# Fitting an antibody to the helices of a RecG-like helicase

An arginine flanked by acidic and hydrophobic side chains marked the helical site examined here, on a RecG-like helicase from Pseudomonadota. The target sequence may represent just one domain of that protein. The binder was an antibody Fv, made of heavy-chain (HC) and light-chain (LC) variable domains. Every structure and binding outcome below was computed rather than measured.

Target: MGDVLYLDHYKSASHAPVDMQSQKMPQTERERIETIRDNIEELLNMVAGLRRDPASVALAASRFGIMRMYQIHGRAHTMAFVDRCIETAEIAEDILGT

Starting antibody: VH: EVQLVESGGGLVQPGGSLRLSCAASGFTISRVWMHWVRQAPGKGLEWVASISPRRSKISYADSVKGRFTISADTSKNTAYLQMNSLRAEDTAVYYCARFPRSLGGIPIIRDSYWGQGTLVTVSS VL: DIQMTQSPSSLSASVGDRVTITCRASQSVFDQLAWYQQKPGKAPKLLIYSDYNLQSGVPSRFSGSRSGTDFTLTISSLQPEDFATYYCQQDFMPPITFGQGTKVEIK

Predicted complex (target, then binder):
């Protein structure tokens, strides 16, 4: 129905697109941001494994992200971002709760 | 095939009321935000109201707060816009729509659907 | 509130020209920016979502770009069917806002 292809990466728990467009300089900025995300997630997964405590790592990462978002963009943007995270969690529940 | 069909537009006197409906097919409105967007003759697009799927978050443009109410009936797969205390400046084509969504650079909903619109005319 | 300042408000160009339309957000909207095309008497049609992604069925001559809060829609080689009004839209936070539109006329 609606295209939720990227959420399928999270269905298998273990705790990974498709690149169809020609390159453009502005899309390079998006790709750089996505690379940062992927690298950070890989590091967090590694620490979670080494410490055998993925829950503590998830909590720390979440707290860090919210606080940094507040410092950079302020309250209104942080609340808007949290609302989108909630929406995403609701969509994920519909997909993963099978 | 996704389809949105607006209905309920018409001619109404200032101060009157009208209820618009947006019947959805091809998807379940309980899974997406639904929006109303209006366009006055010869003017640009103006967002009017939004309703979230499961969290019942509702927001309105300042120009319609207190006069318009957005709602949804998931059993009928239909969104509504109740318009009260109508004014001449509310005259517009009203669209219901579904917008694309992303989070952190990851597209979650890749498409947008709009109805064909329903004309509301507020005139003496 | 996040305002979207779109320019130019109108332009005329010849078939084959490269056309650039810009939209500036008054605050960060991250990648929550879409571009729509609207022809007279029709509902808006999505061209670009999440600032870069071309919607299925949209010709590859359309592209989107971002630098910070500055967004650009480019039509690399204007075609006669591209006569329309174009809108940018932020959907990061309410009030959801559109640019005022750019009317593209073909000479």
């Amino acid at each position: 129905m609606g295209d939720v292809l990227y959420l399928d990466h999270y269905k298998s728990a273990s705790h990974a697109p498709v690149d169809m467009q020609s390159q453009k300089m502005p899309q390079t900025e998006r790709e750089r941001i996505e690379t940062i995300r992927d690298n950070i997630e890989e590091l967090l997964n590694m620490v979670a494994g080494l410490r055998r405590d993925p829950a503590s790592v998830a909590l720390a990462a979440s707290r860090f992200g919210i606080m940094r978002m507040y410092q950079i963009h302020g309250r209104a943007h942080t609340m808007a971002f949290v609302d989108r995270c909630i929406e995403t969690a609701e969509i994920a529940e519909d997909i993963l709760g099978t | 095939e996704v389809q949105l069909v607006e209905s309920g537009g018409g001619l109404v006197q200032p101060g009157g009321s009208l209820r618009l409906s947006c019947a959805a097919s091809g998807f379940t409105i309980s899974r997406v935000w639904m929006h109303w967007v209006r366009q006055a003759p010869g003017k640009g697009l103006e967002w009017v109201a939004s309703i979230s799927p499961r969290r019942s978050k509702i927001s309105y443009a300042d120009s319609v707060k207190g006069r318009f109410t957005i709602s949804a009936d998931t059993s009928k797969n239909t969104a509504y816009l109740q318009m009260n205390s109508l004014r001449a400046e509310d005259t517009a084509v009203y669209y219901c729509a579904r917008f694309p969504r992303s989070l952190g650079g990851i597209p979650i909903i890749r498409d947008s659907y709009w109805g064909q619109g329903t004309l509301v005319t507020v005139s003496s | 509130d996040i305002q979207m300042t779109q320019s130019p408000s109108s332009l005329s160009a010849s078939v084959g020209d490269r056309v650039t339309i810009t939209c500036r957000a008054s605050q960060s909207v991250f990648d929550q920016l879409a571009w729509y095309q609207q022809k007279p008497g029709k509902a808006p049609k999505l061209l670009i979502y999440s600032d870069y992604n071309l919607q299925s069925g949209v010709p590859s001559r359309f592209s989107g770009s971002r630098s910070g809060t500055d967004f650009t829609l480019t039509i690399s080689s204007l075609q006669p069917e591209d006569f329309a009004t174009y809108y940018c839209q932020q959907d990061f936070m309410p009030p959801i806002t559109f640019g005022q539109g750019t009317k593209v006329e073909i000479k």

Numbering runs sequentially along each chain, without an antibody scheme. Antibody residues carry HC or LC, and all others belong to the target. H1 to H3 and L1 to L3 are the antibody's binding loops.

In the starting model that arginine, Arg84, formed hydrogen bonds with LC Gln32 and the backbone of LC Asp91. The HC faced the acidic Asp83, Glu87, Glu90 and Asp94, while the LC covered His77, Ala80 and Phe81. Each variant was built from and compared with the reference, the best design so far.

## The H3 loop and the periphery

The first variant, HC P107I/R110P, left predicted affinity about unchanged. In H3, HC Pro107 had rested against Tyr6, which the isoleucine only grazed. HC Pro110 now met Tyr6, replacing the arginine's contacts with Asp3 and Leu5. Packing near the target's N terminus seemed to have been redistributed without benefit, and the starting design remained the reference.

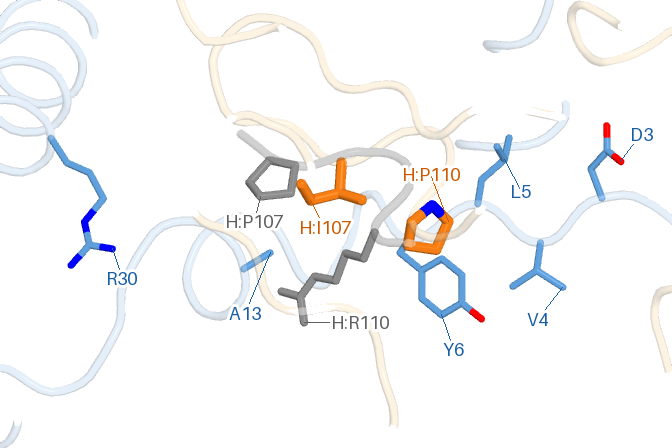
HC P107I/R110P near target Asp3, Leu5 and Tyr6, with old side chains in gray, new ones in orange and target residues in blue. Throughout, dashed lines are the polar contacts of just the one model drawn; only those that persist from model to model count as bonds in the text.

With HC L103F and LC Q27H, predicted binding also stayed put. The new H3 phenylalanine touched Phe81, Arg84 and Cys85, as leucine had, but missed Thr88. In L1, histidine took over glutamine's contact with His77. Both replacements appeared to do much the same job as the originals, and neither was kept.

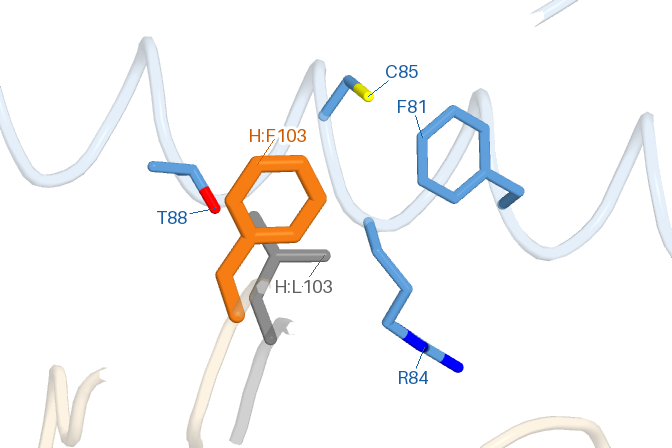
HC L103F beside target Phe81, Arg84, Cys85 and Thr88.

The variant carrying HC G26H and LC S50I was predicted to associate about as readily as the reference. HC Gly26 in H1 had merely brushed Met1, and histidine found no lasting partner. LC position 50 in L2 lacked one before and after. These peripheral changes were dropped.

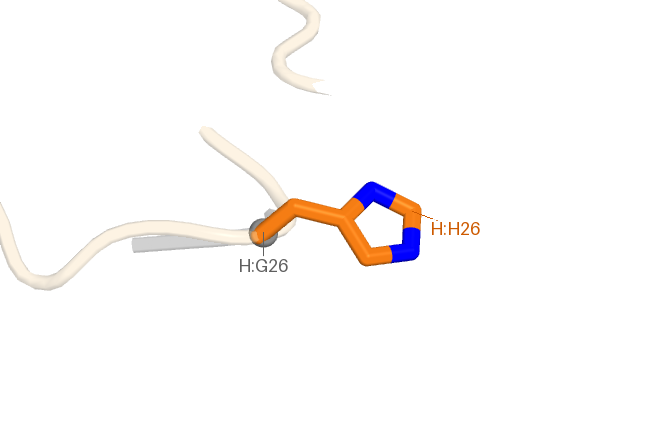
HC G26H, with no target residue near enough to be drawn.

## The acidic face and the aromatic patch

For HC R31S/I109L, the computed verdict was improved binding, and this variant became the reference. In H1, serine replaced arginine's salt bridge to Asp94 with a hydrogen bond and also met Glu90. In H3, HC Ile109 had hardly reached Asp3, whereas leucine settled against Ile91. HC Arg55 gained a salt bridge to Asp83, although HC Trp33 lost its hydrogen bond to Glu87. An exposed salt bridge competes with water, so a short polar contact plus hydrophobic burial may have been the better bargain, but neither change was tested alone.

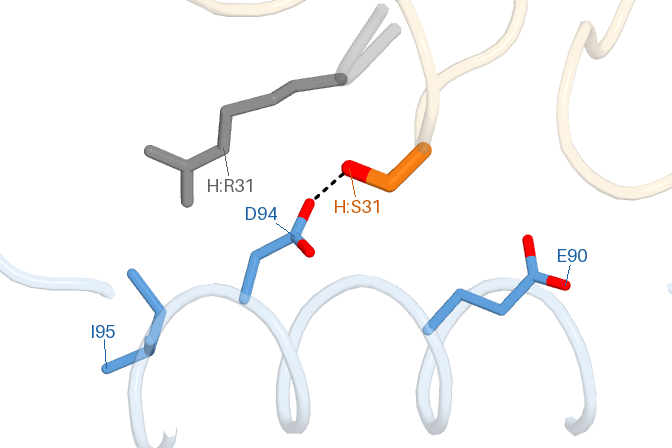
HC R31S beside target Glu90, Asp94 and Ile95.

LC F30M/Y52R lowered predicted affinity and was discarded. LC Phe30 in L1 had lain against Met69 and His73, while LC Tyr52 in L2 had touched Arg30 and hydrogen-bonded to Glu34. The variant could not be placed reliably on the target, so its contacts were unknown. Losing two aromatic rings, or bringing a positive charge toward Arg30, were possible causes.

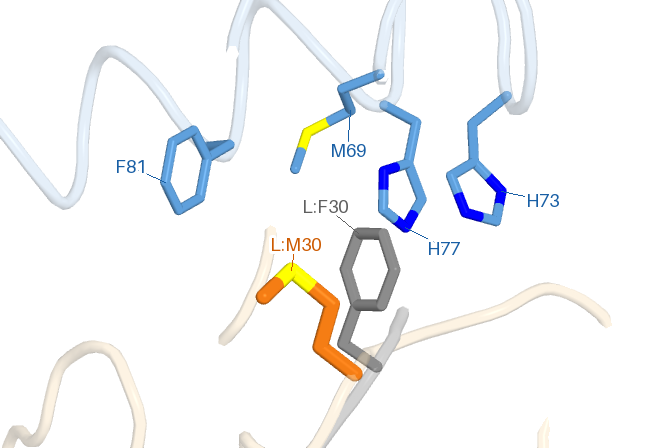
LC F30M with target Met69, His73, His77 and Phe81.

With HC R101Y and LC F30L, predicted binding went down, and the reference stood. HC Arg101 in H3 had formed a salt bridge with Glu87 despite lying near the like-charged Arg84. Tyrosine would remove that repulsion but also the bridge, and leucine would offer Met69 and His73 less surface. No dependable complex emerged to distinguish these effects.

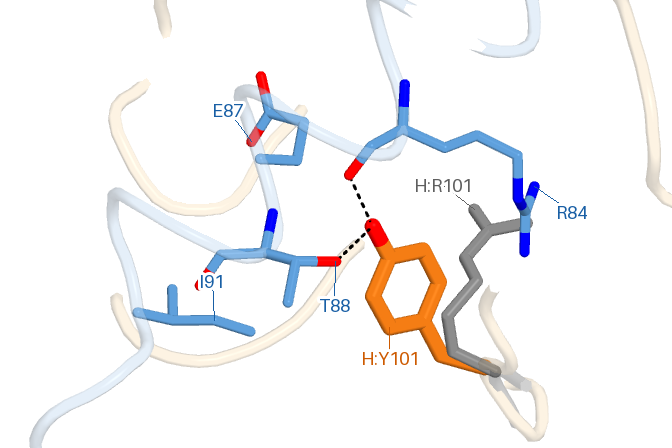
HC R101Y with target Arg84, Glu87, Thr88 and Ile91.

The variant combining HC P107M/L109Y with LC F92H was predicted to associate far less readily and was rejected. Its placement was uncertain. In the reference, HC Pro107 had scarcely met the target, but HC Leu109 had covered Ile91, and LC Phe92 in L3 had fitted against His77, Ala80 and Phe81. More polar rings may have suited those two packing sites poorly.

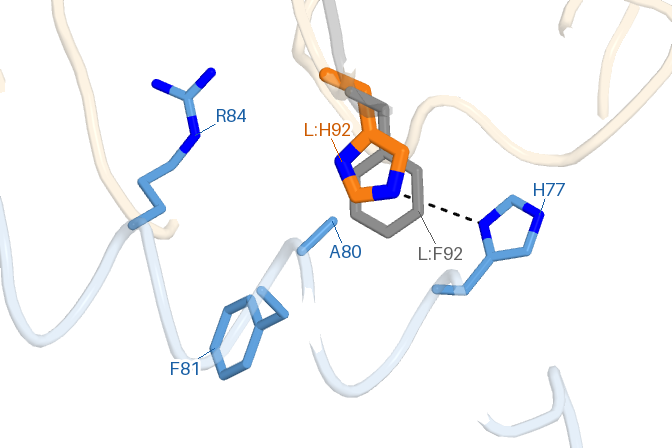
LC F92H with target His77, Ala80, Phe81 and Arg84.

For HC S31K/L103I/L109V, computed binding worsened, so none of the changes was retained. Lysine made a salt bridge to Asp94, but HC Ile103 touched Arg84 and Thr88 without reaching Phe81 or Cys85, and the shorter HC Val109 lost Ile91. Isoleucine and valine branch close to the backbone, which may have prevented them from packing as leucine did.

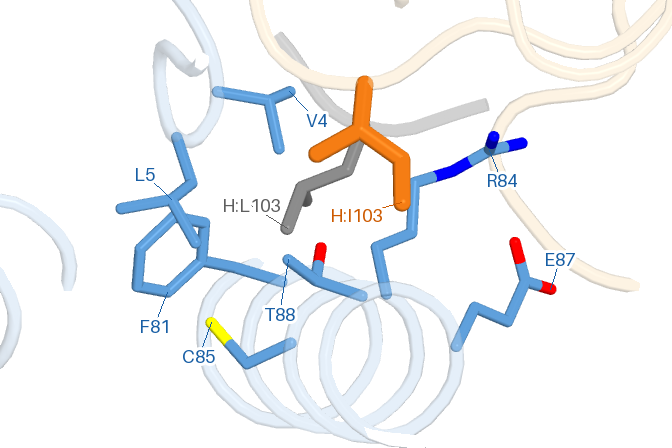
HC L103I among target Phe81, Arg84, Cys85 and Thr88.

Together, HC G104T and LC F92I left predicted affinity about the same and were not adopted. The H3 threonine preserved glycine's backbone hydrogen bond to Arg37 and added packing against Arg37 and Phe81. LC Ile92 only skimmed His77, Ala80 and Arg84, where phenylalanine had packed well. A gain in one loop may have offset a loss in the other.

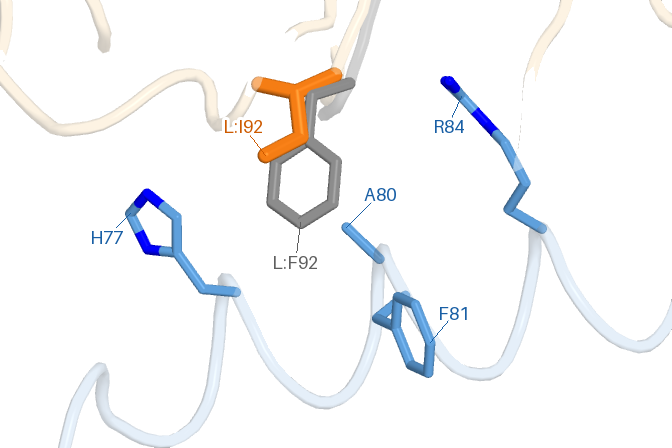
LC F92I beside target His77, Ala80, Phe81 and Arg84.

With HC S31Y and LC F92L, predicted binding held level and the reference was unchanged. Tyrosine leaned on Asp94 without serine's hydrogen bond. LC Leu92 kept His77 and Ala80 but gave up Phe81, suggesting that a nonaromatic hydrophobic residue could do much of phenylalanine's work.

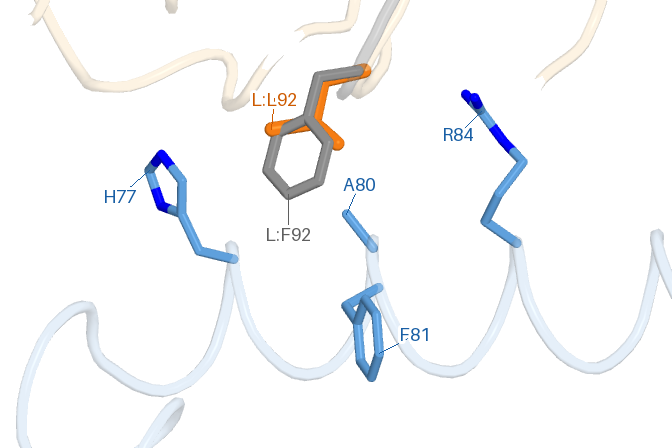
LC F92L beside target His77, Ala80, Phe81 and Arg84.

The variant with HC L109W and LC Y52K was expected to associate less readily and was set aside. Lysine maintained the Arg30 contact and turned tyrosine's hydrogen bond with Glu34 into a salt bridge. Tryptophan, perhaps too bulky for leucine's place, lost Ile91 and found no stable alternative, while HC Ile108 lost Thr88. The new charge pair apparently did not compensate.

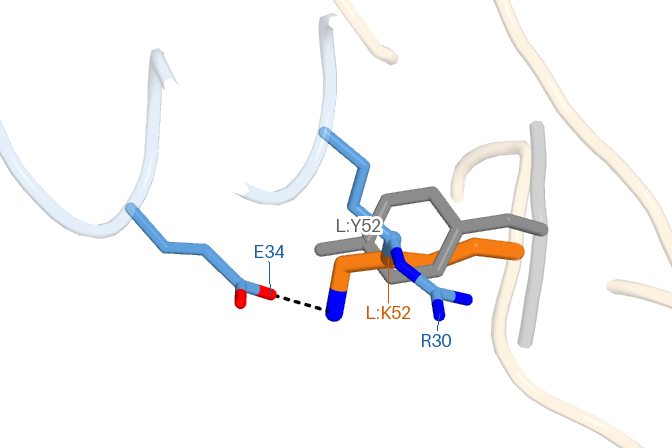
LC Y52K beside target Arg30 and Glu34.

## The H1 and H3 loops along the central helix

For HC W33T/G104F, the computed verdict was improved binding, making this the new reference. In H1, the small threonine hydrogen-bonded to Glu87, against which tryptophan had simply rested. In H3, phenylalanine traded glycine's backbone bond with Arg37 for packing against Phe81 and Arg84, while HC Leu103 lost Phe81. HC Arg54 also gained a salt bridge to Glu90. A hydroxyl suits a carboxylate and a ring suits an aromatic neighbor, so either change could have helped.

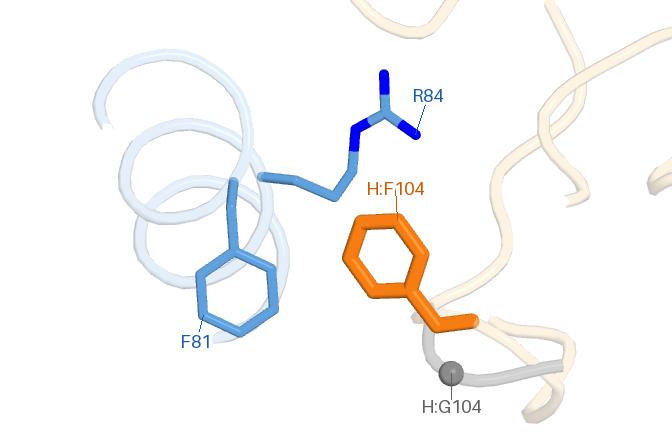
HC G104F beside target Phe81 and Arg84.

HC L109V/R110K reduced predicted affinity and was not kept. Valine still touched Ile91, and lysine met Leu5 where arginine had only grazed Gly2 and Val4. These local contacts did not explain the decline. Losses farther away, including the salt bridge from HC Arg54 to Glu90, hinted at a shift along the acidic face.

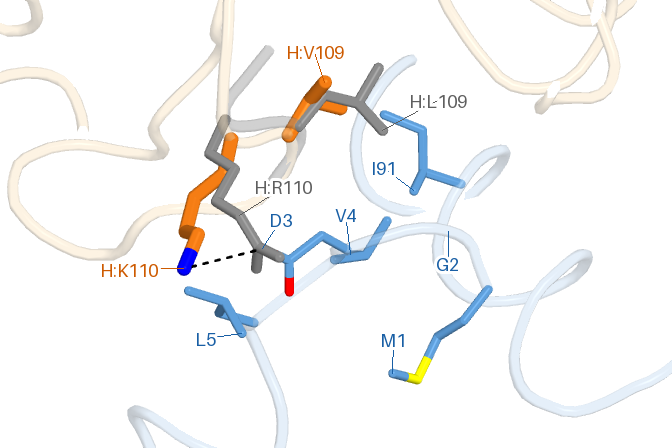
HC L109V/R110K near target Gly2, Val4, Leu5 and Ile91.

With HC S31R and LC F92D, predicted binding fell, and both changes were discarded. Arginine restored the original salt bridge to Asp94, and aspartate formed one with Arg84 as well as a hydrogen bond to His77. However, LC Phe92's packing against His77, Ala80 and Phe81 disappeared, and HC Arg54 lost its own bridge to Asp94. The new charge pairs may not have repaid those losses and the cost of shedding water.

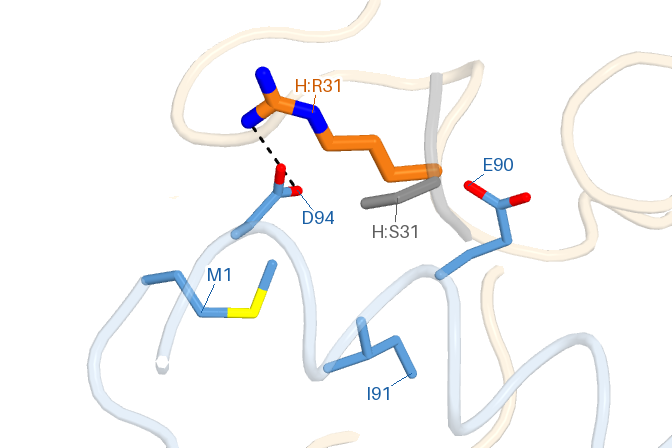
HC S31R near target Glu90, Ile91 and Asp94.

## The rim of the interface

The variant joining HC S56G/P107I with LC D51I was predicted to associate more readily, and it became the reference. Direct contacts offered little explanation: HC position 56 in H2 and LC position 51 in L2 had no persistent partner before or after, and HC Ile107 just reached Leu5 where proline had made no steady contact. Elsewhere, HC Arg54 gained a salt bridge to Glu93, HC Leu103 took over Phe81 and Arg84 from HC Phe104, and LC Tyr52 lost its hydrogen bond to Glu34. The changes may have acted through loop shape.

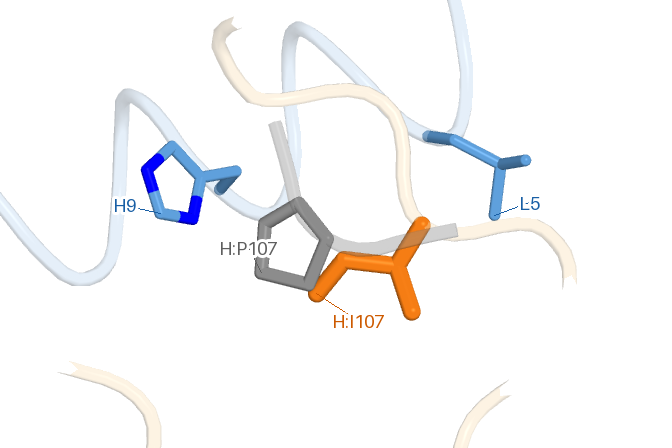
HC P107I near target Leu5 and His9.

## The L1 and L3 loops and their neighbors

For LC Q27S/F30H/Y52W, computed binding worsened, leaving the reference in place. The shorter serine lost glutamine's contact with His77. LC Phe30 had by now spanned Met69, His73, His77 and Phe81, whereas histidine packed only against Met69 and hydrogen-bonded to His77. Tryptophan preserved the Arg30 contact, so reduced L1 packing seemed the likelier cause.

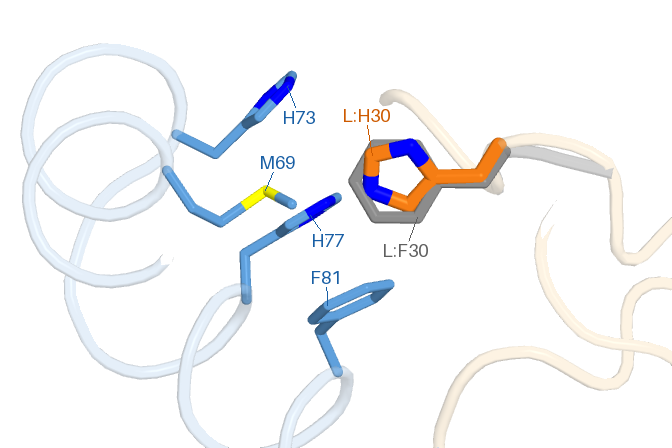
LC F30H among target Met69, His73, His77 and Phe81.

HC R54L with LC F30W/F92I lowered predicted affinity sharply and was rejected. In H2, HC Arg54 had formed salt bridges with Glu90, Glu93 and Asp94, whereas leucine hardly reached Glu90. LC Trp30 retained all four of phenylalanine's partners, but LC Ile92 made only glancing contacts. Since LC F92I had been tolerated in an earlier combination, the lost charge was the leading suspect.

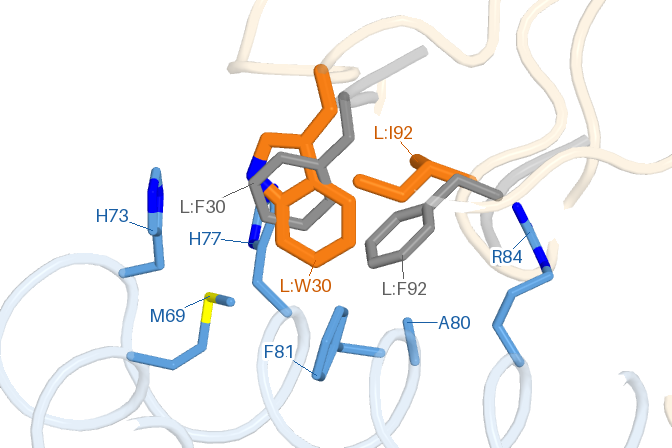
LC F30W/F92I near target Met69, His73, His77, Ala80, Phe81 and Arg84.

With HC L103P and LC F92R, predicted binding dropped steeply, and no trustworthy complex was obtained. HC Leu103 had covered Phe81, Arg84 and Cys85, and LC Phe92 had covered His77, Ala80 and Phe81. Proline may have distorted H3, while arginine would have brought a positive charge into a largely nonpolar patch beside Arg84. Neither was kept.

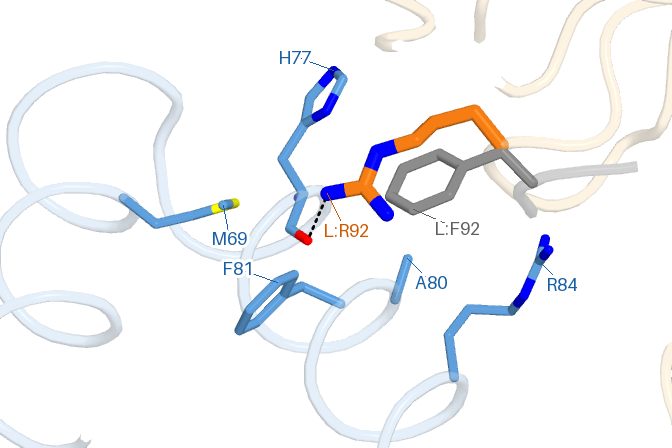
LC F92R with target His77, Ala80, Phe81 and Arg84.

## The whole interface

The best design carried HC R31S/W33T/S56G/G104F/P107I/I109L and LC D51I. It was predicted to bind far better than the starting antibody, and its interface was modelled with confidence.

Final antibody: VH: EVQLVESGGGLVQPGGSLRLSCAASGFTISSVTMHWVRQAPGKGLEWVASISPRRGKISYADSVKGRFTISADTSKNTAYLQMNSLRAEDTAVYYCARFPRSLFGIIILRDSYWGQGTLVTVSS VL: DIQMTQSPSSLSASVGDRVTITCRASQSVFDQLAWYQQKPGKAPKLLIYSIYNLQSGVPSRFSGSRSGTDFTLTISSLQPEDFATYYCQQDFMPPITFGQGTKVEIK

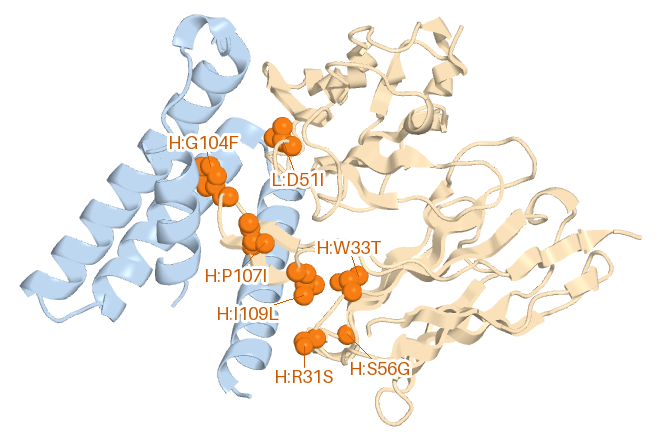
The final complex, with the target in pale blue, the antibody in pale orange and side chains that differ from the start as orange spheres.

Because every variant combined changes, preferences at single positions remained inferences. Along the acidic face, the predictions favored long cationic side chains: HC Arg54 for Glu90, Glu93 and Asp94, HC Arg55 and HC Lys57 for Asp83, and HC Arg101 for Glu87. Beside them, the small hydroxyl-bearing HC Ser31 and HC Thr33 supplied hydrogen bonds.

For hydrophobic packing, the predictions favored HC Leu109 against Ile91, supported by HC Ile108, and leucine or phenylalanine at HC position 103 against Phe81 and Cys85. HC Phe104 finally lay against Ile33 and Arg37. Around His77 and Phe81, they favored LC Phe30 and a hydrophobic residue at LC position 92, where phenylalanine packed most fully, with LC Tyr52 retained against Arg30.

The changes to avoid were those recurring in, or removing key contacts from, variants with weaker predicted binding: neutralizing HC Arg54 or HC Arg101, shrinking or enlarging HC Leu109, putting proline or isoleucine at HC position 103, replacing LC Phe30 or LC Tyr52, and making LC position 92 polar or charged. The predictions repeatedly favored keeping hydrophobic packing over exchanging it for a new salt bridge.